# An antibody Fv against the acidic helix of a DUF2922 protein

The starting design is an antibody Fv that sits across an acidic helix and the neighboring strands of a bacterial DUF2922 domain-containing protein.

Target sequence: MNPIEITYRYLVDWMNAKGEMVQNTIAATSMQDAMTEIQEIEGTPFSINGSGKPRFVNIRQIDQEIRED

Starting design: VH: QVQLQQSGPRLVRPSQTLSLTCAISGDSINTNFEILSWIRQSPSRGLEWLGRTVLMSNPRNDYAVSVKSRITVNPDTSRNQFTLQLNSVTPEDTALYYCARRHFAPPGGKRIRKFYWGQGTLVTVSS VL: QSALTQPASVSGSPGQSITISCTGTSSDIGGGYFVNWYQQHPDKAPKVLLYEDSKRPSGVSSRFSGSKSGNTASLTISGLQAEDQADYHCSSRSYGESGVFGGGTKLTVL

Here is the predicted structure of the unmutated complex.
């Protein structure tokens, strides 16, 4: 029997590569998973320096679970 | 199985608007995360990324600088399709146009990235 | 505009390994932006071979591997087979741009 992996909705704030603050909701299995998806959107890992690269700002889980069988 | 089916005109006159449609069959557009893109290819310029729409709770469009003033990519989730609109075309816009989908596959024990391409639509811009 | 530089052609014999390079600048590959690789057979749409520098989608053989250092990304194809004869493209994002492609590399299997 295959395990069912639970997804949650995360509200994420980040600064994109253009220096704009953006906020969005990401369905993911964890906060780390949600951040990985955002890095794919931006095309680069988050940066500590932030110059020309996206920087993570905040993340919070906004629901308990989203299940898909 | 999932397929991207392209439709639209093969001949467009200079100064007109090029409109192409990419319909997705076998799956629904996932409004929680999808990247829906248009790419074109010509012998002289190779592959060129044109633009995308990123479907999230707050959707985002990104466009190539070279076409930014003339391009729109629109999702239509109710019809399970997305479109390219390129205004004010010139013969330099003659190319084979592809739609592409990068799909977030929610978990069923593993994370899966799926990539789909349409069959291509050769568009000629001439008088 | 800046494009990624790829060799125009490479060749190898069945069973050999070959490497295709993709060189950009500090504004794209050298800035840490992800590189994707595509395989394109004649008269077909491109197919994603690798994304995020070295990740393989489901169904892509482990004979295809990717690496990145400085301004250069590399696609390595091991155990060359006749069906690997195709065009290979790389792409990356660049600072201030949404995406750029290399010029493509024609692989001939001898």
């Amino acid at each position: 029997m295959n395990p069912i992996e639970i997804t949650y909705r995360y509200l994420v704030d980040w600064m994109n590569a253009k220096g704009e603050m953006v906020q969005n909701t990401i369905a993911a299995t964890s906060m780390q998973d949600a951040m990985t998806e955002i890095q794919e959107i931006e095309g680069t890992p988050f940066s500590i320096n932030g110059s020309g690269k996206p920087r993570f700002v905040n993340i919070r889980q906004i629901d308990q679970e989203i299940r898909e069988d | 199985q999932v397929q991207l089916q392209q439709s639209g005109p093969r001949l467009v006159r200079p100064s007109q608007t090029l409109s192409l449609t990419c319909a997705i069959s076998g799956d629904s557009i996932n409004t929680n995360f999808e990247i829906l893109s248009w790419i074109r290819q010509s012998p002289s310029r190779g592959l060129e990324w044109l633009g995308r729409t990123v479907l999230m709770s707050n959707p985002r469009n990104d466009y190539a600088v070279s076409v930014k003033s003339r391009i729109t990519v629109n999702p239509d989730t109710s019809r399970n399709q997305f479109t390219l609109q390129l205004n004010s075309v010139t013969p330099e816009d003659t190319a084979l146009y592809y739609c592409a989908r990068r799909h977030f596959a929610p978990p069923g024990g593993k994370r899966i990235r799926k990539f789909y391409w349409g069959q291509g639509t050769l568009v000629t811009v001439s008088s | 505009q800046s494009a990624l530089t790829q060799p125009a052609s490479v060749s190898g014999s069945p069973g050999q390994s070959i490497t295709i390079s993709c060189t950009g600048t500090s504004s794209d590959i050298g800035g840490g932006y992800f590189v994707n690789w595509y395989q394109q057979h004649p008269d077909k749409a491109p197919k994603v071979l690798l994304y995020e520098d070295s990740k393989r989608p489901s169904g892509v053989s482990s004979r295809f591997s990717g690496s990145k250092s400085g301004n250069t990304a590399s696609l390595t194809i091991s155990g060359l087979q006749a069906e690997d004869q195709a065009d290979y493209h790389c792409s990356s994002r660049s600072y201030g741009e949404s995406g750029v492609f290399g010029g493509g590399t024609k692989l001939t299997v001898l």

Positions count from 1 along each sequence, not by Kabat or IMGT, and "heavy" and "light" mark binder residues. In CDR-H3, heavy R102 and R113 form salt bridges with target E40 and E37, respectively. Heavy F33, V54 and M56 pack around target I41 near the end of the same helix, while heavy R60 pairs with target E42. CDR-H2 also hydrogen bonds to the strand around target N24, and CDR-L1 rests on the loop after the helix.

All structures are predicted, and designs are ranked by a computational score, not by experiment. In close-ups, the old side chain is gray, the new one orange and target residues blue.

## The helix and its neighboring strands

Heavy R113K replaced the CDR-H3 arginine that paired with target E37. The variant ranked about the same, so the starting design stayed in place. The lysine formed salt bridges with target D33 and E37, suggesting that either flexible, positive side chain suits this acidic surface.

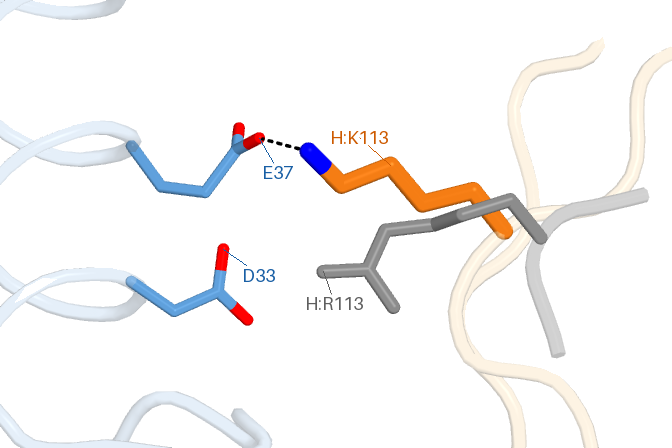
Heavy R113K with target D33 and E37, the old binder laid onto the new pose. Only one of the repeated predictions is pictured each time, with dashes for its possible hydrogen bonds; the text counts only contacts that most of the models share.

Heavy M56L changed a CDR-H2 residue packed against target N24 and I41. The ranking barely moved. Leucine touched the same residues, and its similar size and nonpolar character probably let it stand in for methionine between strand and helix.

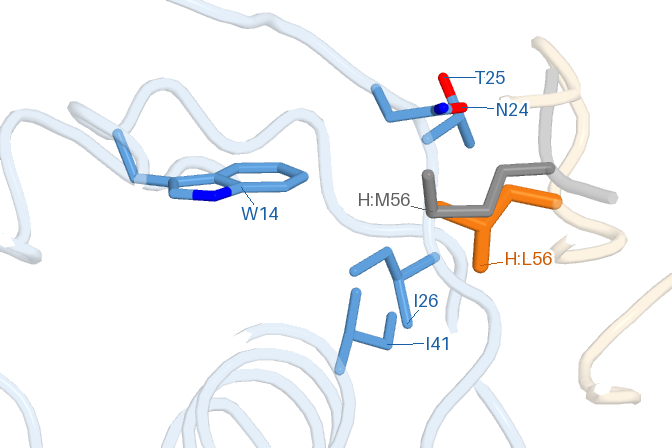
Heavy M56L with target W14, N24, T25, I26 and I41.

Heavy P107I removed a CDR-H3 proline that lay against target E5. This also ranked about the same. Isoleucine barely reached E5, but neighboring heavy P106 now packed there, so the loop may simply have passed the contact along.

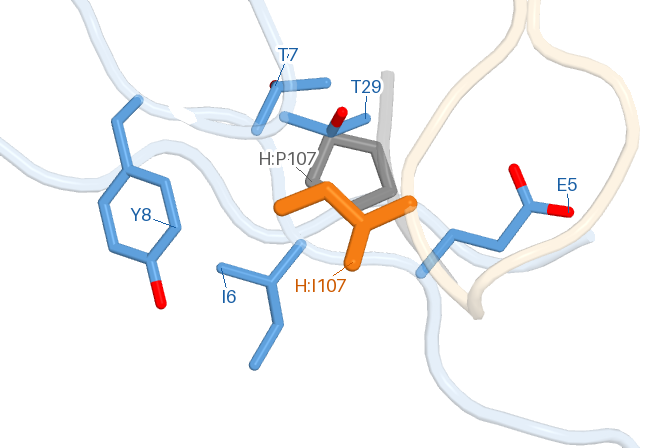
Heavy P107I with target E5, I6, T7, Y8 and T29, the old binder laid onto the new pose.

Heavy R52K altered the CDR-H2 arginine that hydrogen bonded to the backbone of target I41. The rank was essentially unchanged. Lysine kept that bond, although heavy N58 lost its bond to the target Q23 backbone. Either long donor appears able to reach the end of the helix.

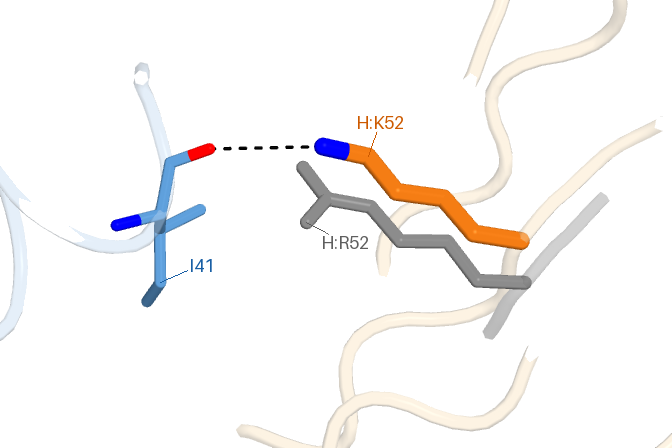
Heavy R52K with target I41.

Heavy M56I put a beta-branched residue in place of the methionine touching target N24 and I41. It ranked level with the start. Isoleucine kept those contacts and added target W14, while the pose shifted and the light G32 backbone bonded to target Q39. The site seems tolerant of different nonpolar shapes.

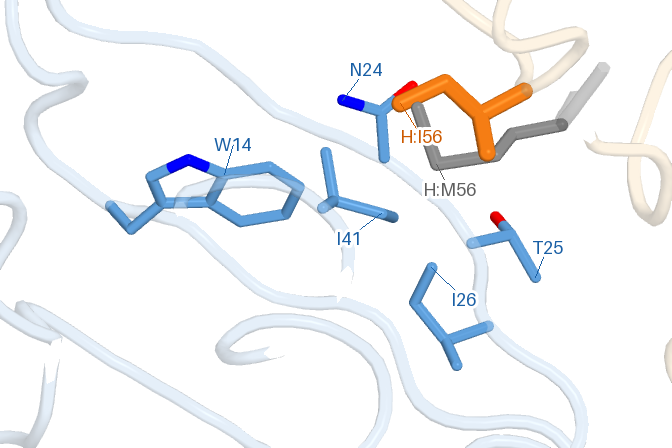
Heavy M56I with target W14, N24, T25, I26 and I41.

Heavy S57T, heavy N58S and light F34L were tried together. The original heavy residues hydrogen bonded along target Q23 to T25, and the CDR-L1 phenylalanine packed on target Q39. The combination ranked about the same. Heavy T57 kept only its backbone bond to target N24, heavy S58 barely touched the strand, and light L34 packed on target E40. New packing of heavy R52 on target I41 and light E52 on target T36 may have offset the losses, but the edits cannot be judged separately.

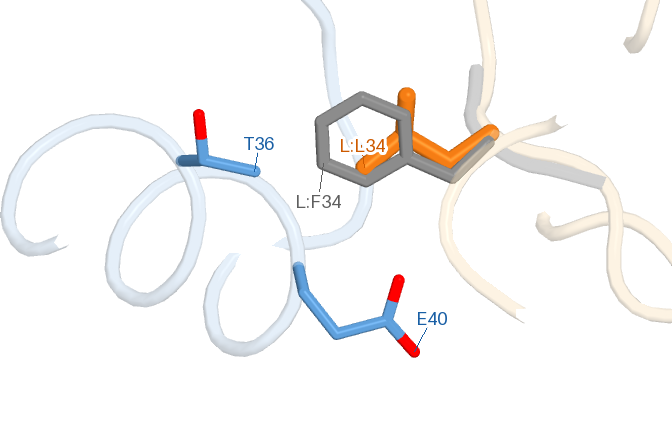
Light F34L with target T36 and E40, the old binder laid onto the new pose.

Heavy N32S shortened a CDR-H1 residue that only grazed target T25 and A27. The ranking held steady. Serine made no consistent target contact, and heavy N58 lost its bond to the target Q23 backbone. The asparagine at heavy position 32 probably contributed little.

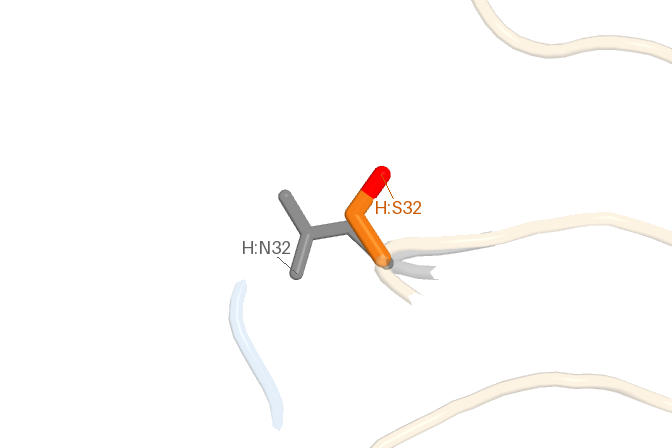
Heavy N32S, the old binder laid onto the new pose, with no target residue close enough to draw.

Heavy V54A trimmed a CDR-H2 side chain packed on target I41. It too ranked about the same. Alanine still touched I41, and heavy R52 gained packing there, perhaps making up for the lost bulk.

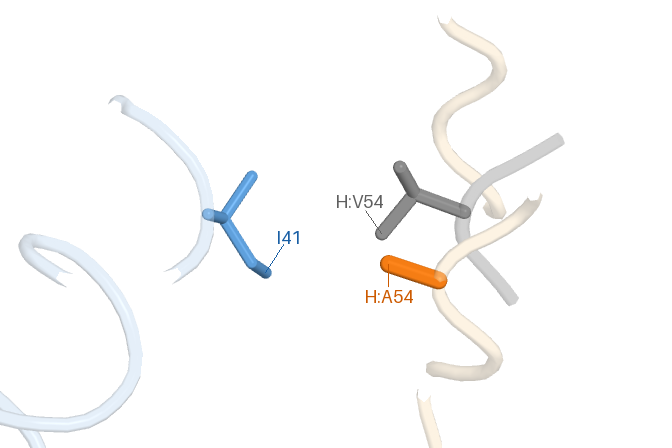
Heavy V54A with target I41.

Heavy N32V replaced the asparagine near target T25 and A27 with a nonpolar residue. The rank again changed little. Valine only brushed target R9 and T25 to A27. In a shifted pose, heavy G108 bonded backbone to backbone with target T7 and heavy K110 packed on target I4, while light F34 left target Q39. These gains and losses may have balanced.

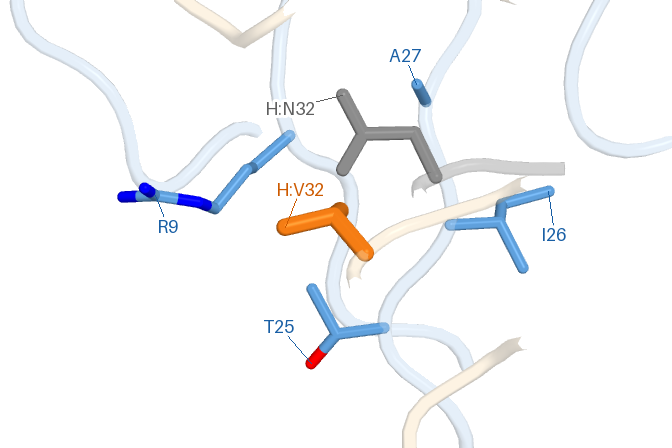
Heavy N32V with target R9, T25, I26 and A27.

## CDR-H3 and the strand edge

Heavy P106I changed a CDR-H3 proline that barely touched target E68. The variant ranked better and became the running best. Isoleucine packed on target T29, in the loop before the helix, and light Y95 gained packing on target A17. Meanwhile, heavy S57 lost a hydrogen bond to target N24, and heavy N58 lost its bond to the target Q23 backbone. The larger nonpolar side chain probably reaches surface that proline could not, though freeing the backbone from the proline ring may also matter.

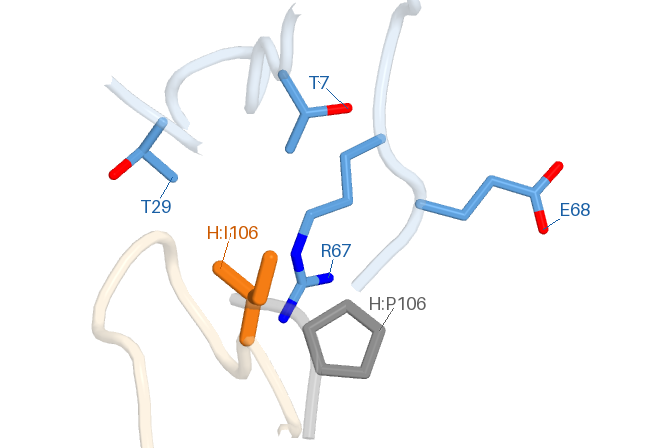
Heavy P106I with target T7, T29, R67 and E68.

Heavy S57T added a methyl group to a serine that now packed on target T25 and bonded through its backbone to target N24. It ranked worse. Threonine hydrogen bonded to the T25 backbone but lost the N24 bond, so branching may disturb the fit against the strand. The earlier combination containing this edit kept the N24 bond and held its rank, suggesting that the cost depends on context.

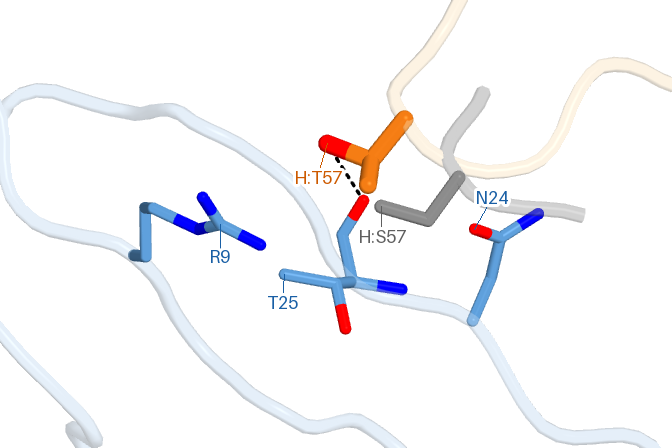
Heavy S57T with target R9, N24 and T25.

Heavy F104S replaced a CDR-H3 aromatic ring that packed on target E37. It ranked better and was carried forward. Serine hydrogen bonded to E37, and a small hydroxyl plausibly suits a carboxylate better than a bulky nonpolar ring does. The loops may also have settled differently: heavy I106 gained packing on target A28, the heavy G108 backbone bonded to target E5, and heavy S57 regained its side-chain bond to target N24.

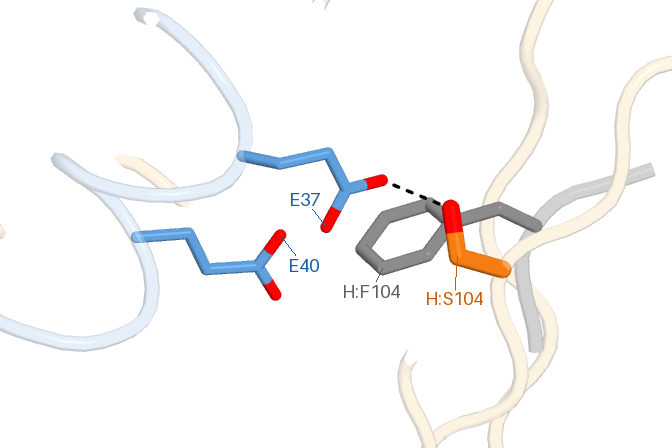
Heavy F104S with target E37 and E40.

## The end of the helix and the following loop

Light F34T removed a ring that by now lay across target Q39, G43, T44 and P45, with a backbone-to-backbone bond to G43. The design ranked worse. Threonine kept that bond and added a side-chain bond to the G43 backbone, but the packing disappeared, and light Y33 also stopped packing on G43. A hydrogen bond apparently does not replace broad coverage of this loop. Leucine, tolerated in an earlier combination, retained more nonpolar bulk.

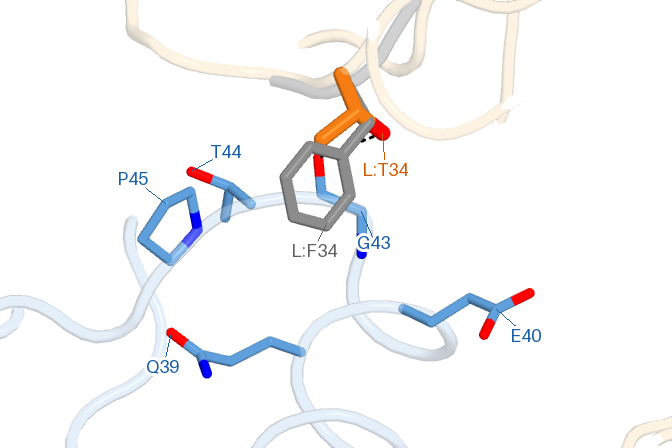
Light F34T with target Q39, E40, G43, T44 and P45.

Heavy M56L was tried again, now in a design where methionine packed only on target N24. It ranked about the same and was not kept. Leucine reached target I41 as well as N24, but as before, the exact nonpolar shape seemed to matter little.

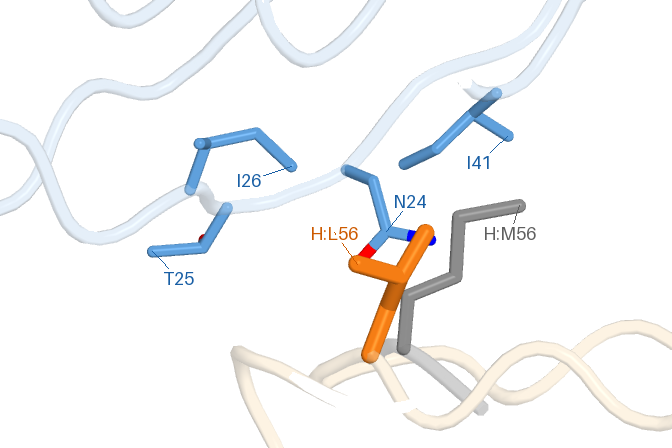
Heavy M56L with target N24, T25, I26 and I41.

Heavy R102G deleted a CDR-H3 side chain that formed salt bridges with target E37 and E40 and packed on E40. It ranked worse. Glycine made no steady contact, heavy I106 left target A28, and heavy R111 lost its bond to the target A27 backbone and its packing on target D33. Heavy R111 packed on target T36 instead, and the heavy G109 backbone bonded to target E5. Losing a positive charge against the acidic helix is the likely cause, possibly compounded by a more flexible loop.

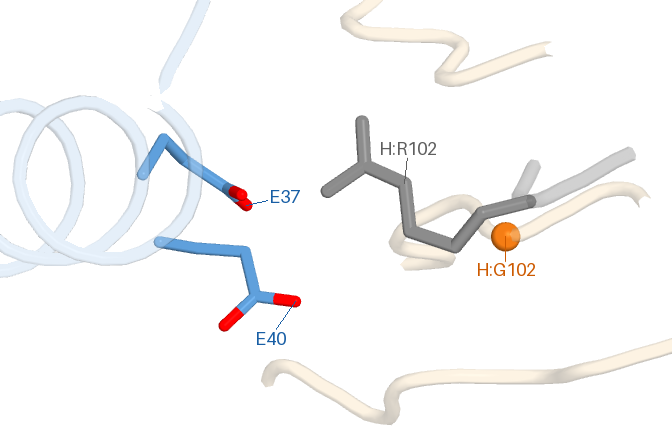
Heavy R102G with target E37 and E40.

## The light-chain rim and the heavy-chain loops

Heavy M56L next came with light G32Y in CDR-L1 and light G99W in CDR-L3. Beforehand, the methionine packed on target N24, the light G32 backbone bonded to target T44, and light G99 had no steady contact. The combination ranked better and became the running best.

Leucine packed on target N24 and I41. The tyrosine only grazed target T44, P45 and K53, and the tryptophan barely touched target I41 to G43. Elsewhere, light R93 gained a salt bridge with target E42 and a bond to its backbone, and light E97 paired with target K18. Heavy G108 lost its bond to target E5, and light Y33 its packing on target G43. Because the leucine alone had left the rank unchanged, one or both light-chain edits probably contributed, perhaps by repositioning the charged residues of CDR-L3. Neither can be credited individually.

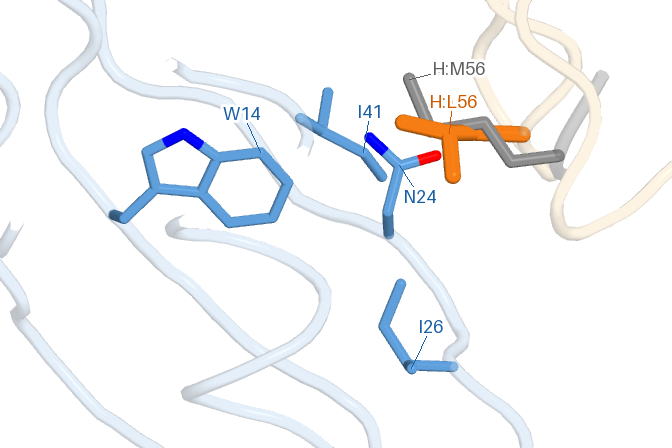
Heavy M56L with target W14, N24, I26 and I41.

Heavy N58V, heavy R111Y and light G31P were made together. In CDR-H3, heavy R111 had packed on and formed salt bridges with target D33 and E37, and bonded to the target A27 backbone. The backbones of heavy N58 and light G31 had bonded to target N24 and K53, respectively. The variant ranked far worse.

Valine kept the backbone bond to target N24. Tyrosine packed on target D33 and E37 and hydrogen bonded to E37, but the salt bridges and the A27 bond were gone. Proline, which has no backbone NH, lost the bond to target K53 and barely touched target P45. Heavy G108 regained its backbone bond to target E5. The lost charge and the constrained CDR-L1 backbone are both plausible causes, though neither was tested alone.

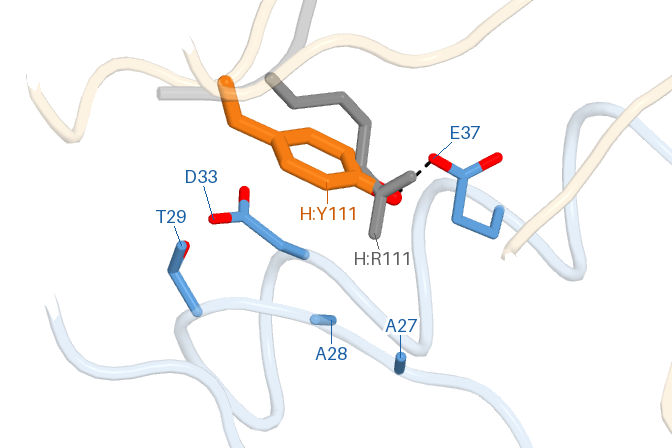
Heavy R111Y with target A27, A28, T29, D33 and E37.

Heavy R52I, G108D and G109K also came as a set. The arginine had bonded to the target I41 backbone, while heavy G108 grazed target E5 and heavy G109 bonded to it through its backbone. The result ranked far worse.

Isoleucine made no steady contact, aspartate barely touched target E5, and lysine kept the backbone bond and packed on E5. Target K18 switched its salt bridge from light E97 to heavy D62, and heavy R111 stopped packing on target D33. Light Y32 gained a backbone bond to target T44, and light R93 packed on target A17. The drop could reflect the lost donor at heavy position 52, a negative charge near target E5, or the removal of glycines that let CDR-H3 turn.

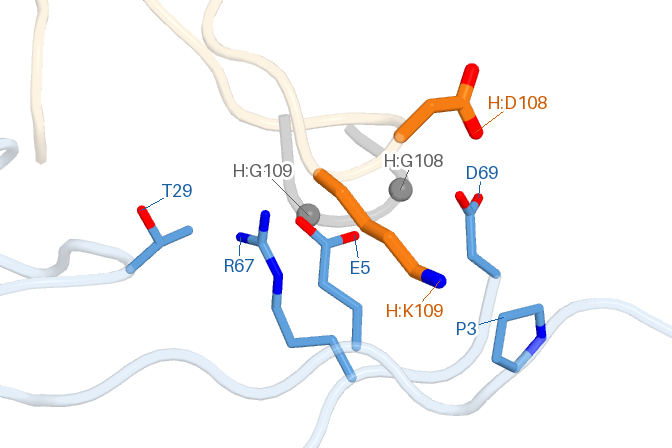
Heavy G109K and G108D with target P3, E5, T29, R67 and D69.

## The whole interface

The overall best design carries heavy M56L, F104S and P106I with light G32Y and G99W. It ranked far better than the start, and its interface is predicted with moderate confidence.

Final design: VH: QVQLQQSGPRLVRPSQTLSLTCAISGDSINTNFEILSWIRQSPSRGLEWLGRTVLLSNPRNDYAVSVKSRITVNPDTSRNQFTLQLNSVTPEDTALYYCARRHSAIPGGKRIRKFYWGQGTLVTVSS VL: QSALTQPASVSGSPGQSITISCTGTSSDIGGYYFVNWYQQHPDKAPKVLLYEDSKRPSGVSSRFSGSKSGNTASLTISGLQAEDQADYHCSSRSYGESWVFGGGTKLTVL

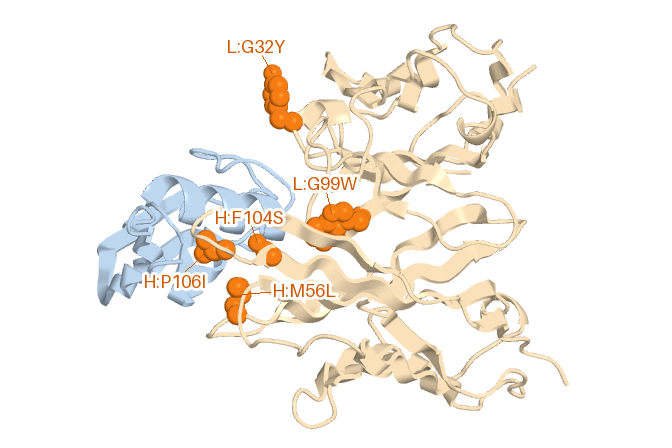
The final complex, with the target pale blue, the binder pale orange and side chains that differ from the start as orange spheres.

The predictions favor a positively charged CDR-H3 facing target D33, E37 and E40, supplied by heavy R102, R111 and R113. The evidence is clearest for heavy R102, while lysine was tolerated at heavy 113. The same loop ranks better with nonpolar isoleucine at heavy 106, against target A28 and T29, and small, polar serine at heavy 104, although that serine's bond to target E37 is not among the final contacts.

Around target I41, the favored arrangement is a long hydrogen-bond donor at heavy 52 and nonpolar residues at heavy 54 and 56, with some freedom in shape. Serine at heavy 57 suits the strand at target N24 and T25. On the light chain, a broad nonpolar side chain at 34 covers target G43 to P45, while light R93 and E97 complement target E42 and K18.

The changes to avoid are removing positive charge from the helix contact, shrinking light F34 to a small polar residue, and adding a branch at heavy 57 on its own. Proline at light 31, a nonpolar residue at heavy 52 and replacement of the glycines at heavy 108 and 109 also warrant caution, although each appeared only within a poorly ranked combination.